Designing a minibinder against a bacterial cupin domain-containing protein

The target is a cupin domain-containing protein from bacteria.

Target sequence: MVVKSIQEVPAKPVEMEGAEKVRMRLLISEEDGAPNFRMRLFEVEPGGFSPYHTHNYEHEVLILEGEGEVRGEQGSRPFARGDVVFVPPNEPHQFVNKGSGVLKFICLIPIPGKEA

Starting binder sequence: GYLSPDMSPAEREALRERVRAQLRALQREAQAVYEEYFALHERYEELIASASSDAERARYERELKEIQRQMKYYVQYYDERRKALLARGKFEDY

Here is the predicted structure of the unmutated complex.
Amino acid sequence: MVVKSIQEVPAKPVEMEGAEKVRMRLLISEEDGAPNFRMRLFEVEPGGFSPYHTHNYEHEVLILEGEGEVRGEQGSRPFARGDVVFVPPNEPHQFVNKGSGVLKFICLIPIPGKEA
Amino acid sequence: GYLSPDMSPAEREALRERVRAQLRALQREAQAVYEEYFALHERYEELIASASSDAERARYERELKEIQRQMKYYVQYYDERRKALLARGKFEDY
């Protein structure tokens, strides 16, 4: 069993993947013994955004703080603190901070590239 | 090139730095295309909502579908190149 503070997990910049003003903390992963999912915290400064891209797996997202929009093939959808977002596999998406404060959201993904 | 076992730590980091710069440039280019698309999509939503006839609305809807088709091509184009670059430098995909 693992209990740790978010502050104990270093935030790393996400600059090389086309993200703007984004940091990520890998909160729970294989390193903690997790067999199926990674739990990540994204911290996005005002005017920042995640990359617009696709993956062959889904994303499950909880907005912890701030407000913004998620962009997809059918346009943009606004979100605020307390909202949840589900992104199906292979659906392009981008999270954009539209607020004046830091946008924080939890994102759960399956462990990528895992083979049986 | 790809990372190889014969590379020194300095050579390995230099390759990763070059790939990182290529990723940043690719994503800047892609983001400009995506911003243009989202602006255009928003404009078409307004045109559709304010259309004066069923025929005019149907025309705007067809035009938006064509824009969406073009965007799908660009998303595939940039995703493929991004994933190839990530593999070359052994970077994490977010």

Every structure described here is a computer model, and every effect on binding comes from a calculated interface score, with no experiment behind it.

The first design changes F to L at position 38, in helix 1 of the binder. It is inferior by the score to the starting sequence, which remains the baseline. F38 rests against target Y52 and R71, whereas the leucine variant cannot be placed reliably on the target. A flat aromatic ring suits both a tyrosine and the long side chain of an arginine, and the smaller, branched leucine probably covers them less well.

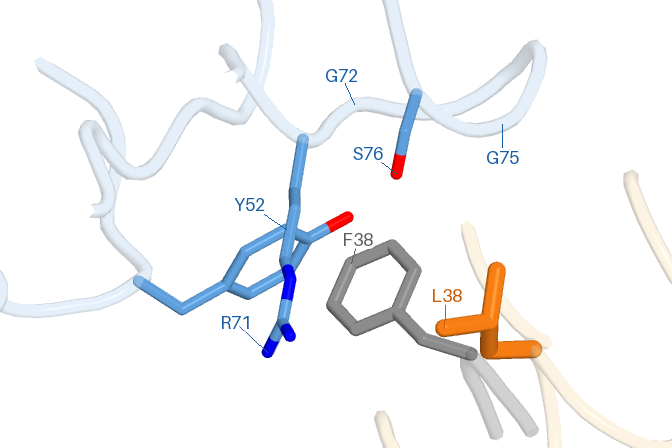
The F to L mutation at position 38 near target Y52, R71, G72, G75 and S76, with the old side chain in gray, the new one in orange and target residues in blue. These views use one predicted model apiece and draw its polar contacts as dashes; the discussion ignores those that don't recur across predictions.

Changing E to D at position 92, in the binder's terminal loop, leaves predicted affinity about the same. E92 forms a salt bridge with target R38, while the shorter aspartate finds no lasting partner. The bridge appears to contribute little, as is common for ion pairs exposed to water. The baseline keeps E92.

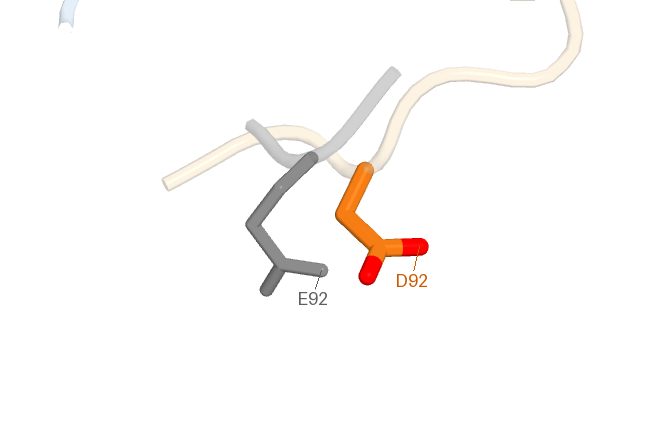
The E to D mutation at position 92, with the old binder superimposed on the new pose and no target residue near enough to show.

The next design, V to F at position 75 in helix 2, is predicted to stabilize the complex greatly. Valine reaches only target Y52, but phenylalanine lies against Y52, H53, T54 and P92. The larger ring seems to fill space among these loop residues that valine leaves empty. Elsewhere, binder L23 and R24 come to rest on target E17, and binder Y94 on target M16. This design becomes the baseline.

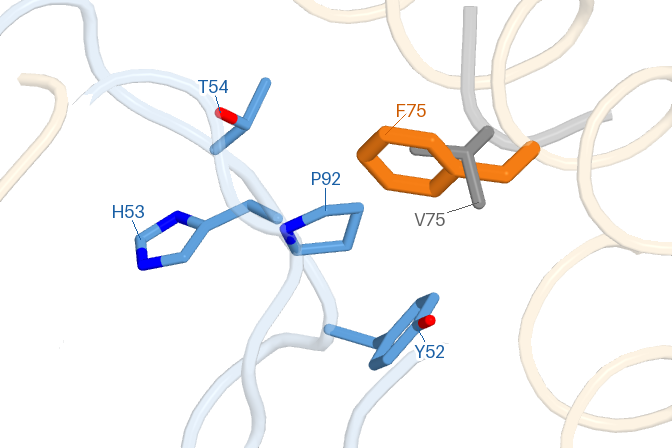
The V to F mutation at position 75, with target Y52, H53, T54 and P92.

With D to W at position 93, in the terminal loop, the score is essentially unchanged. D93 lies against target M16, but tryptophan makes no persistent contact. Binder R24 also loses target E17, and binder Y94 loses target V14 and M16. A large hydrophobic side chain is unlikely to help without a surface to settle on, and the mutation is not retained.

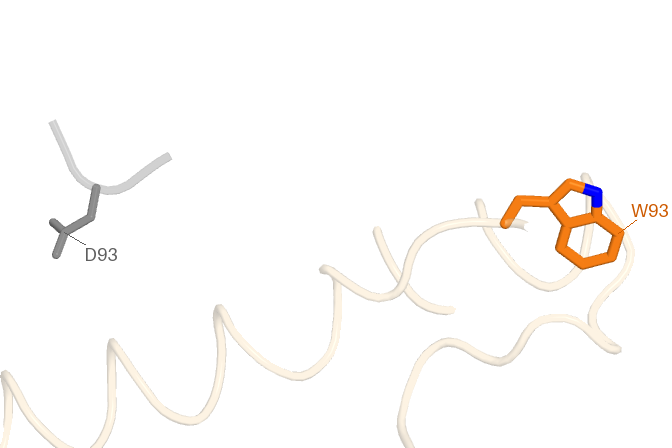
The D to W mutation at position 93, with the old binder overlaid on the new pose and no target residue within drawing range.

Four mutations then come together: F to Y at position 38 and H to R at position 41 in helix 1, and Q to E at position 68 and R to I at position 82 in helix 2. Predicted affinity is lower. Y38 keeps target Y52 and R71 and adds hydrogen bonds to Y52 and the G72 backbone. R41 still lies on target Q74 and G75 but lacks histidine's bond to the G75 backbone. Position 68 grazes target E73 and Q74 as before, while I82 gives up arginine's faint contacts with target M16, H53 and T54. The decline cannot be assigned to one mutation, but added hydrogen bonds evidently do not guarantee a gain. The baseline stands.

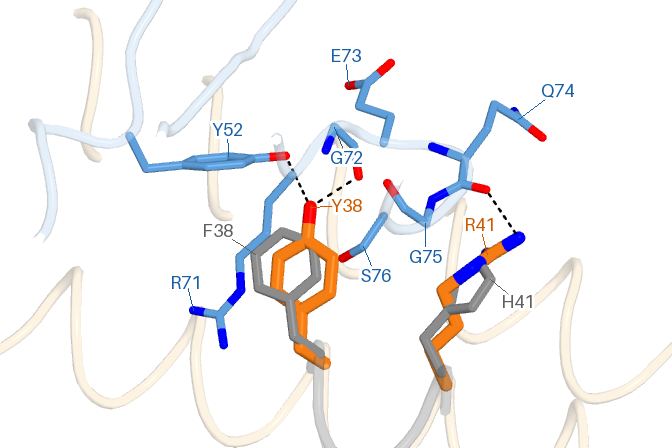
The F to Y mutation at position 38 and H to R at position 41, with target Y52 and the stretch from R71 to S76.

A design with M to I at position 71, in helix 2, is superior by the score and becomes the baseline. Both side chains contact target Y52. Binder Q68 gains contact with target Q74, while binder Y37 and H41 lose hydrogen bonds to the backbone of target E73 and G75, respectively, and binder Y94 leaves target V14. These shifts do not explain the gain, though isoleucine, being less flexible than methionine, may present a firmer surface to the tyrosine.

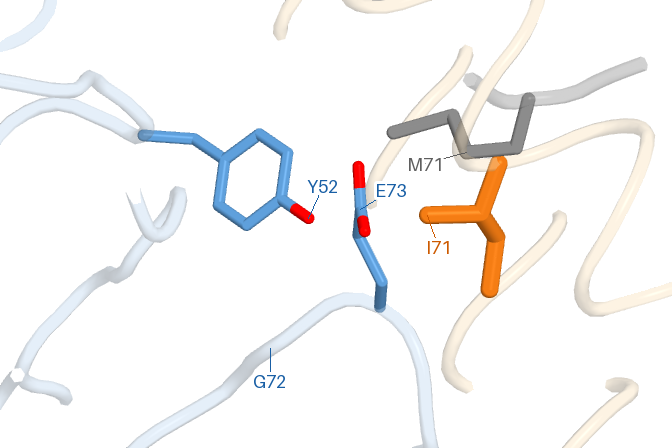
The M to I mutation at position 71, with target Y52, G72 and E73.

Changing Y to I at position 94, the binder's last residue, is predicted to destabilize the complex. Like tyrosine, isoleucine touches target M16 and uses its backbone to hydrogen bond with target H55, and it adds a backbone bond to H53. The bonds from binder Y37 and H41 return, and the contact from Q68 disappears. The contacts offer no clear cause for the decline, and the baseline keeps Y94.

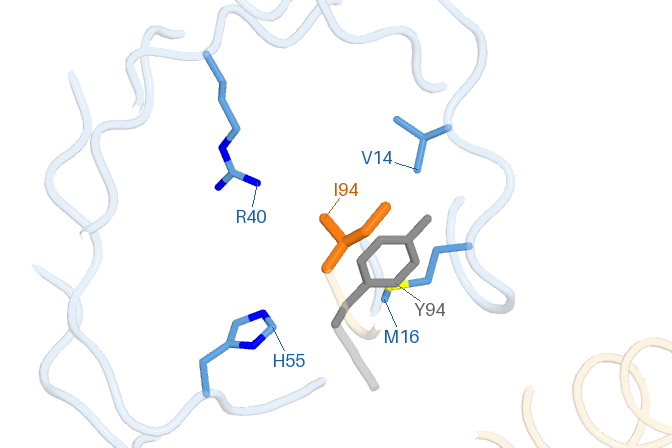
The Y to I mutation at position 94, with target V14, M16, R40 and H55.

The next design combines Y to W at position 34 in helix 1, Q to R at position 68 and E to P at position 80 in helix 2, and Y to I at position 94. Predicted affinity is higher, and all four enter the baseline. W34 offers a broader ring to target Y52, which tyrosine also touched. R68 keeps glutamine's contact with target Q74 and adds hydrogen bonds to its side chain and backbone. Position 80 has no regular contact before or after. I94 now nestles among the nonpolar target residues V14, M16 and P51, with backbone bonds to H53 and H55, while binder D93 engages target M16, H53 and H55.

The gain belongs to the group. Since I94 alone was unfavorable, either its companions outweigh it or they allow the loop to sit differently.

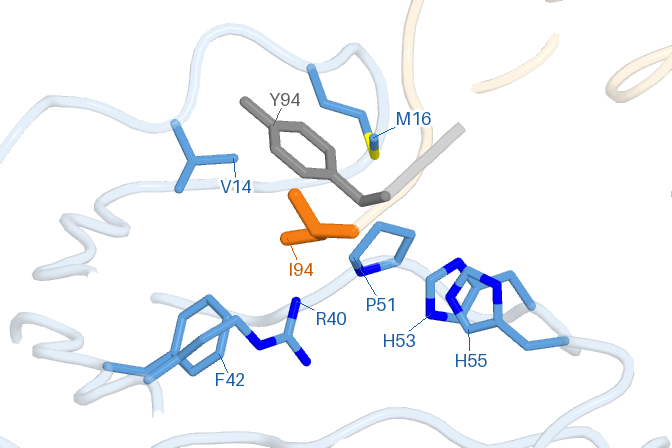
The Y to I mutation at position 94 near target V14, M16, R40, F42, P51, H53 and H55, with the old binder superimposed on the new pose.

Replacing S with G at position 50, in helix 1, has no appreciable effect on the score. Neither residue makes a sustained contact with the target, so removing the side chain takes nothing from the interface. S50 stays.

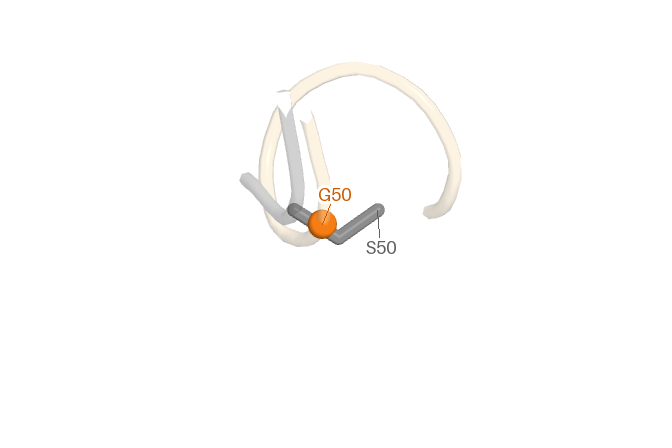
The S to G mutation at position 50, with no target residue close enough to show.

The design with F to M at position 75 is inferior by the score. Methionine still reaches target Y52, H53 and P92 but loses T54. Taken with the earlier valine, this suggests that hydrophobicity alone is insufficient and that the site favors the breadth and rigidity of a ring. The baseline keeps F75.

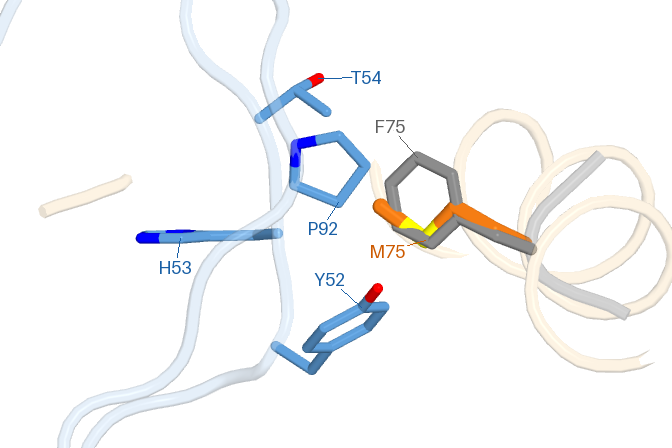
The F to M mutation at position 75, with target Y52, H53, T54 and P92.

Another design changes W to E at position 34, K to H at position 83 in helix 2, D to S at position 93 and I to L at position 94. Predicted affinity is much lower, and the design is set aside. The model yields no dependable arrangement of the complex, so only the old contacts can be read. W34 covers target Y52, K83 brushes target T54, and D93 and I94 hold the target surface around M16, H53 and H55. Putting a charge in place of the ring beside Y52 is plausibly costly, but the other mutations may share responsibility.

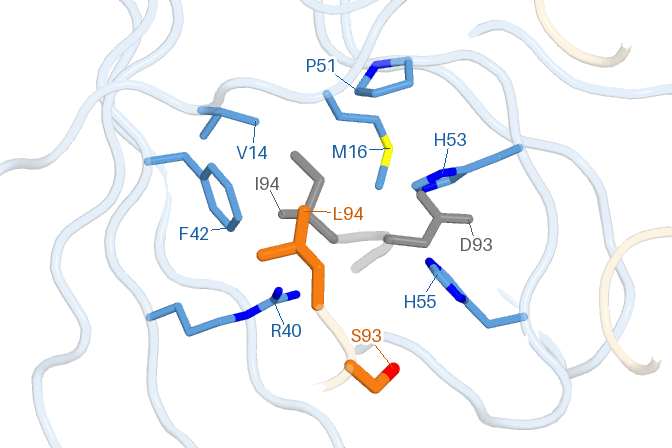
The I to L mutation at position 94 and D to S at position 93, with target V14, M16, R40, F42, P51, H53 and H55.

Shortening E to D at position 35, in helix 1, is neutral by the score. Both acids form a salt bridge with target R71, whose flexible side chain can presumably accommodate either length. The baseline retains E35.

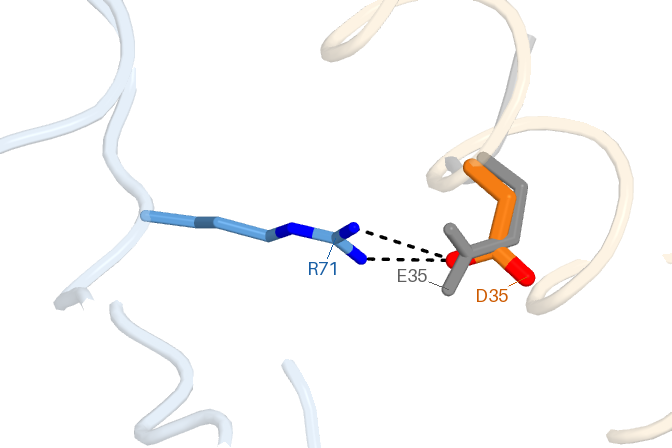
The E to D mutation at position 35, with target R71.

With A to R at position 55, in helix 2, predicted affinity holds roughly level. Neither alanine nor the much longer arginine engages the target, so the added charge has no partner there. The mutation is not carried forward.

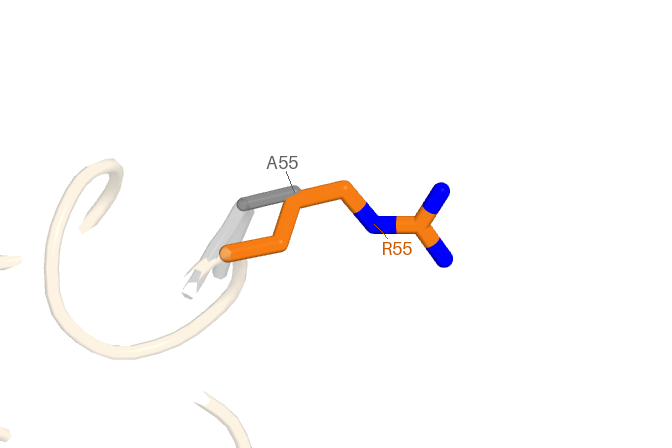
The A to R mutation at position 55, with no target residue in drawing range.

Reversing a charge, E to K at position 92, makes little difference to the score. In this baseline E92 only skims target M16, and lysine does the same. Binder R68 loses its hydrogen bond to the backbone of target Q74 without evident cost. As the earlier aspartate suggested, position 92 seems tolerant, and E92 remains.

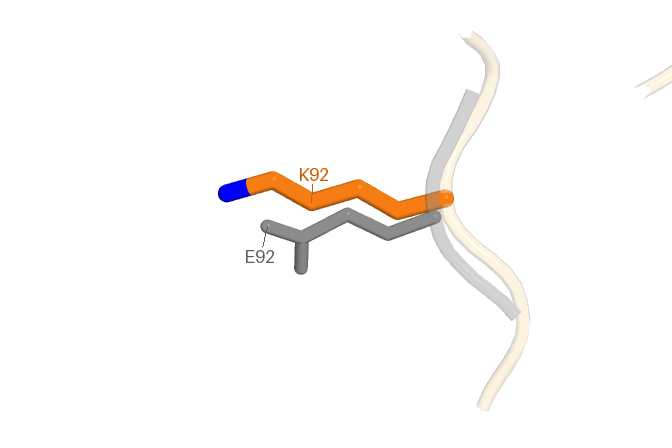
The E to K mutation at position 92, with no target residue near enough to draw.

Changing R to N at position 82, in helix 2, is predicted to destabilize the complex severely. R82 makes only glancing contacts with target M16, E17, P51 and H53, yet the asparagine variant has no trustworthy modelled position on the target. Such light contacts do not account for so large an effect. Arginine may complement the negative charge of target E17 or support the binder's own terminal loop. Either role would also fit the decline of the earlier design containing I82, and R82 is kept.

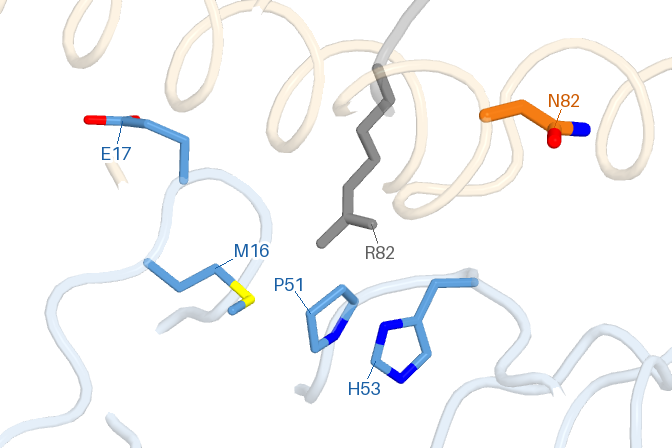
The R to N mutation at position 82 near target M16, E17, P51 and H53, with the variant overlaid on the baseline pose.

The next design carries Q to H at position 31 in helix 1, W to D at position 34, R to N at position 68 and D to L at position 93. It is far inferior by the score, and the baseline is unchanged. Its placement is too uncertain to assign new contacts. In the baseline, Q31 lies on target F49 and hydrogen bonds to target Q94, while W34, R68 and D93 engage the target around Y52, Q74 and H53, respectively. Both designs with an acid at position 34 fare very poorly, which points to a need for the ring, although neither tests it alone.

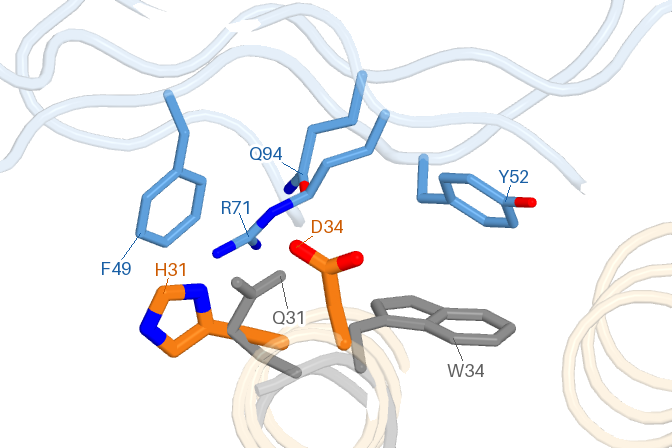
The Q to H mutation at position 31 and W to D at position 34 near target F49, Y52, R71 and Q94, with the variant overlaid on the baseline pose.

A single mutation, R to E at position 68, leaves predicted affinity much as it was. Arginine's hydrogen bonds to target Q74 give way to a slight touch on E73 and Q74. Binder Y37 regains its bond to the target E73 backbone, and binder I94 loses its bond to target H53. The arginine bonds thus appear dispensable, and they are a doubtful explanation for the gain when R68 first arrived. The baseline keeps R68.

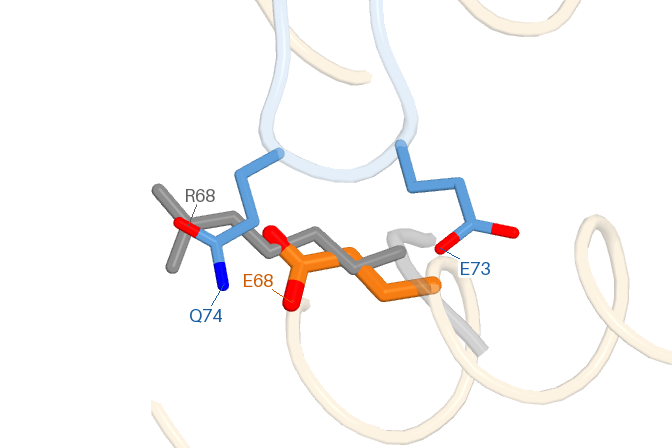
The R to E mutation at position 68, with target E73 and Q74.

Changing R to M at position 20, Q to E at position 27 and Q to P at position 31, all in helix 1, together with R to N at position 68, gives much lower predicted affinity. Position 20 stays at the fringe of target E17. E27 loses glutamine's contact with target G18 and puts a negative charge against E17. P31 still touches target F49 but cannot hydrogen bond to target Q94, and proline tends to distort a helix. N68 leaves target Q74 and only grazes E73. Charge repulsion and helix distortion are both plausible causes, though neither is isolated. The design is not adopted.

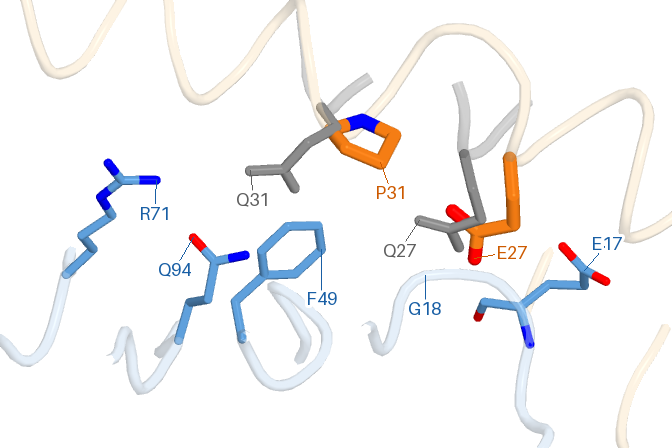
The Q to E mutation at position 27 and Q to P at position 31, with target E17, G18, F49, R71 and Q94.

The best design overall is therefore the standing baseline, with W34, R68, I71, F75, P80 and I94 as its new residues. It is far superior to the starting binder by the score, and its interface is modelled with confidence.

Final binder sequence: GYLSPDMSPAEREALRERVRAQLRALQREAQAVWEEYFALHERYEELIASASSDAERARYERELKEIRRQIKYYFQYYDPRRKALLARGKFEDI

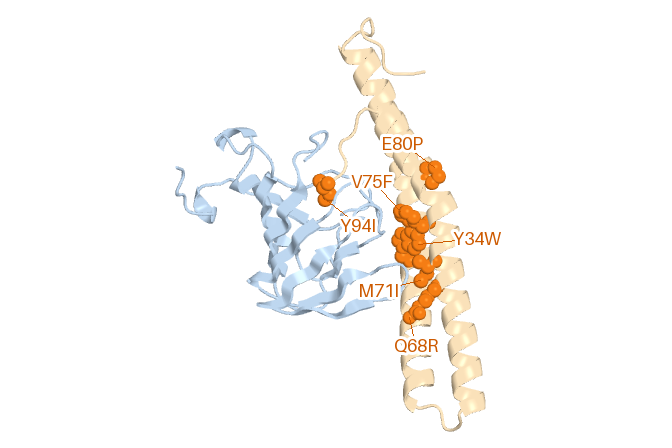
The final complex, with the target in pale blue, the binder in pale orange and the side chains that differ from the start as orange spheres.

Against this target, the predictions favor aromatic side chains gathered around target Y52. The clearest cases are binder F75, which also reaches target H53, T54 and P92, and binder F38, which spans target Y52 and R71. A ring at position 34 is supported only by combined mutations. Isoleucine is preferred to methionine at position 71, and arginine is worth preserving at position 82 despite its light contacts.

Around this center, the favored design places binder Q27 against target E17 and G18, binder Q31 against target F49 and Q94, and an acid of either length at position 35 opposite target R71. Its terminal D93 and I94 meet target M16, H53 and H55, though isoleucine at position 94 is favored only in combination. Positions 50, 55, 68, 92 and 93 tolerate the single mutations tried.

The predictions argue against nonaromatic residues at positions 38 and 75 and against replacing R82. With less certainty, they discourage an acid at position 34 or beside target E17, and a proline at position 31. Overall, they reward close packing around target Y52 more consistently than extra hydrogen bonds or salt bridges at the edge of the interface.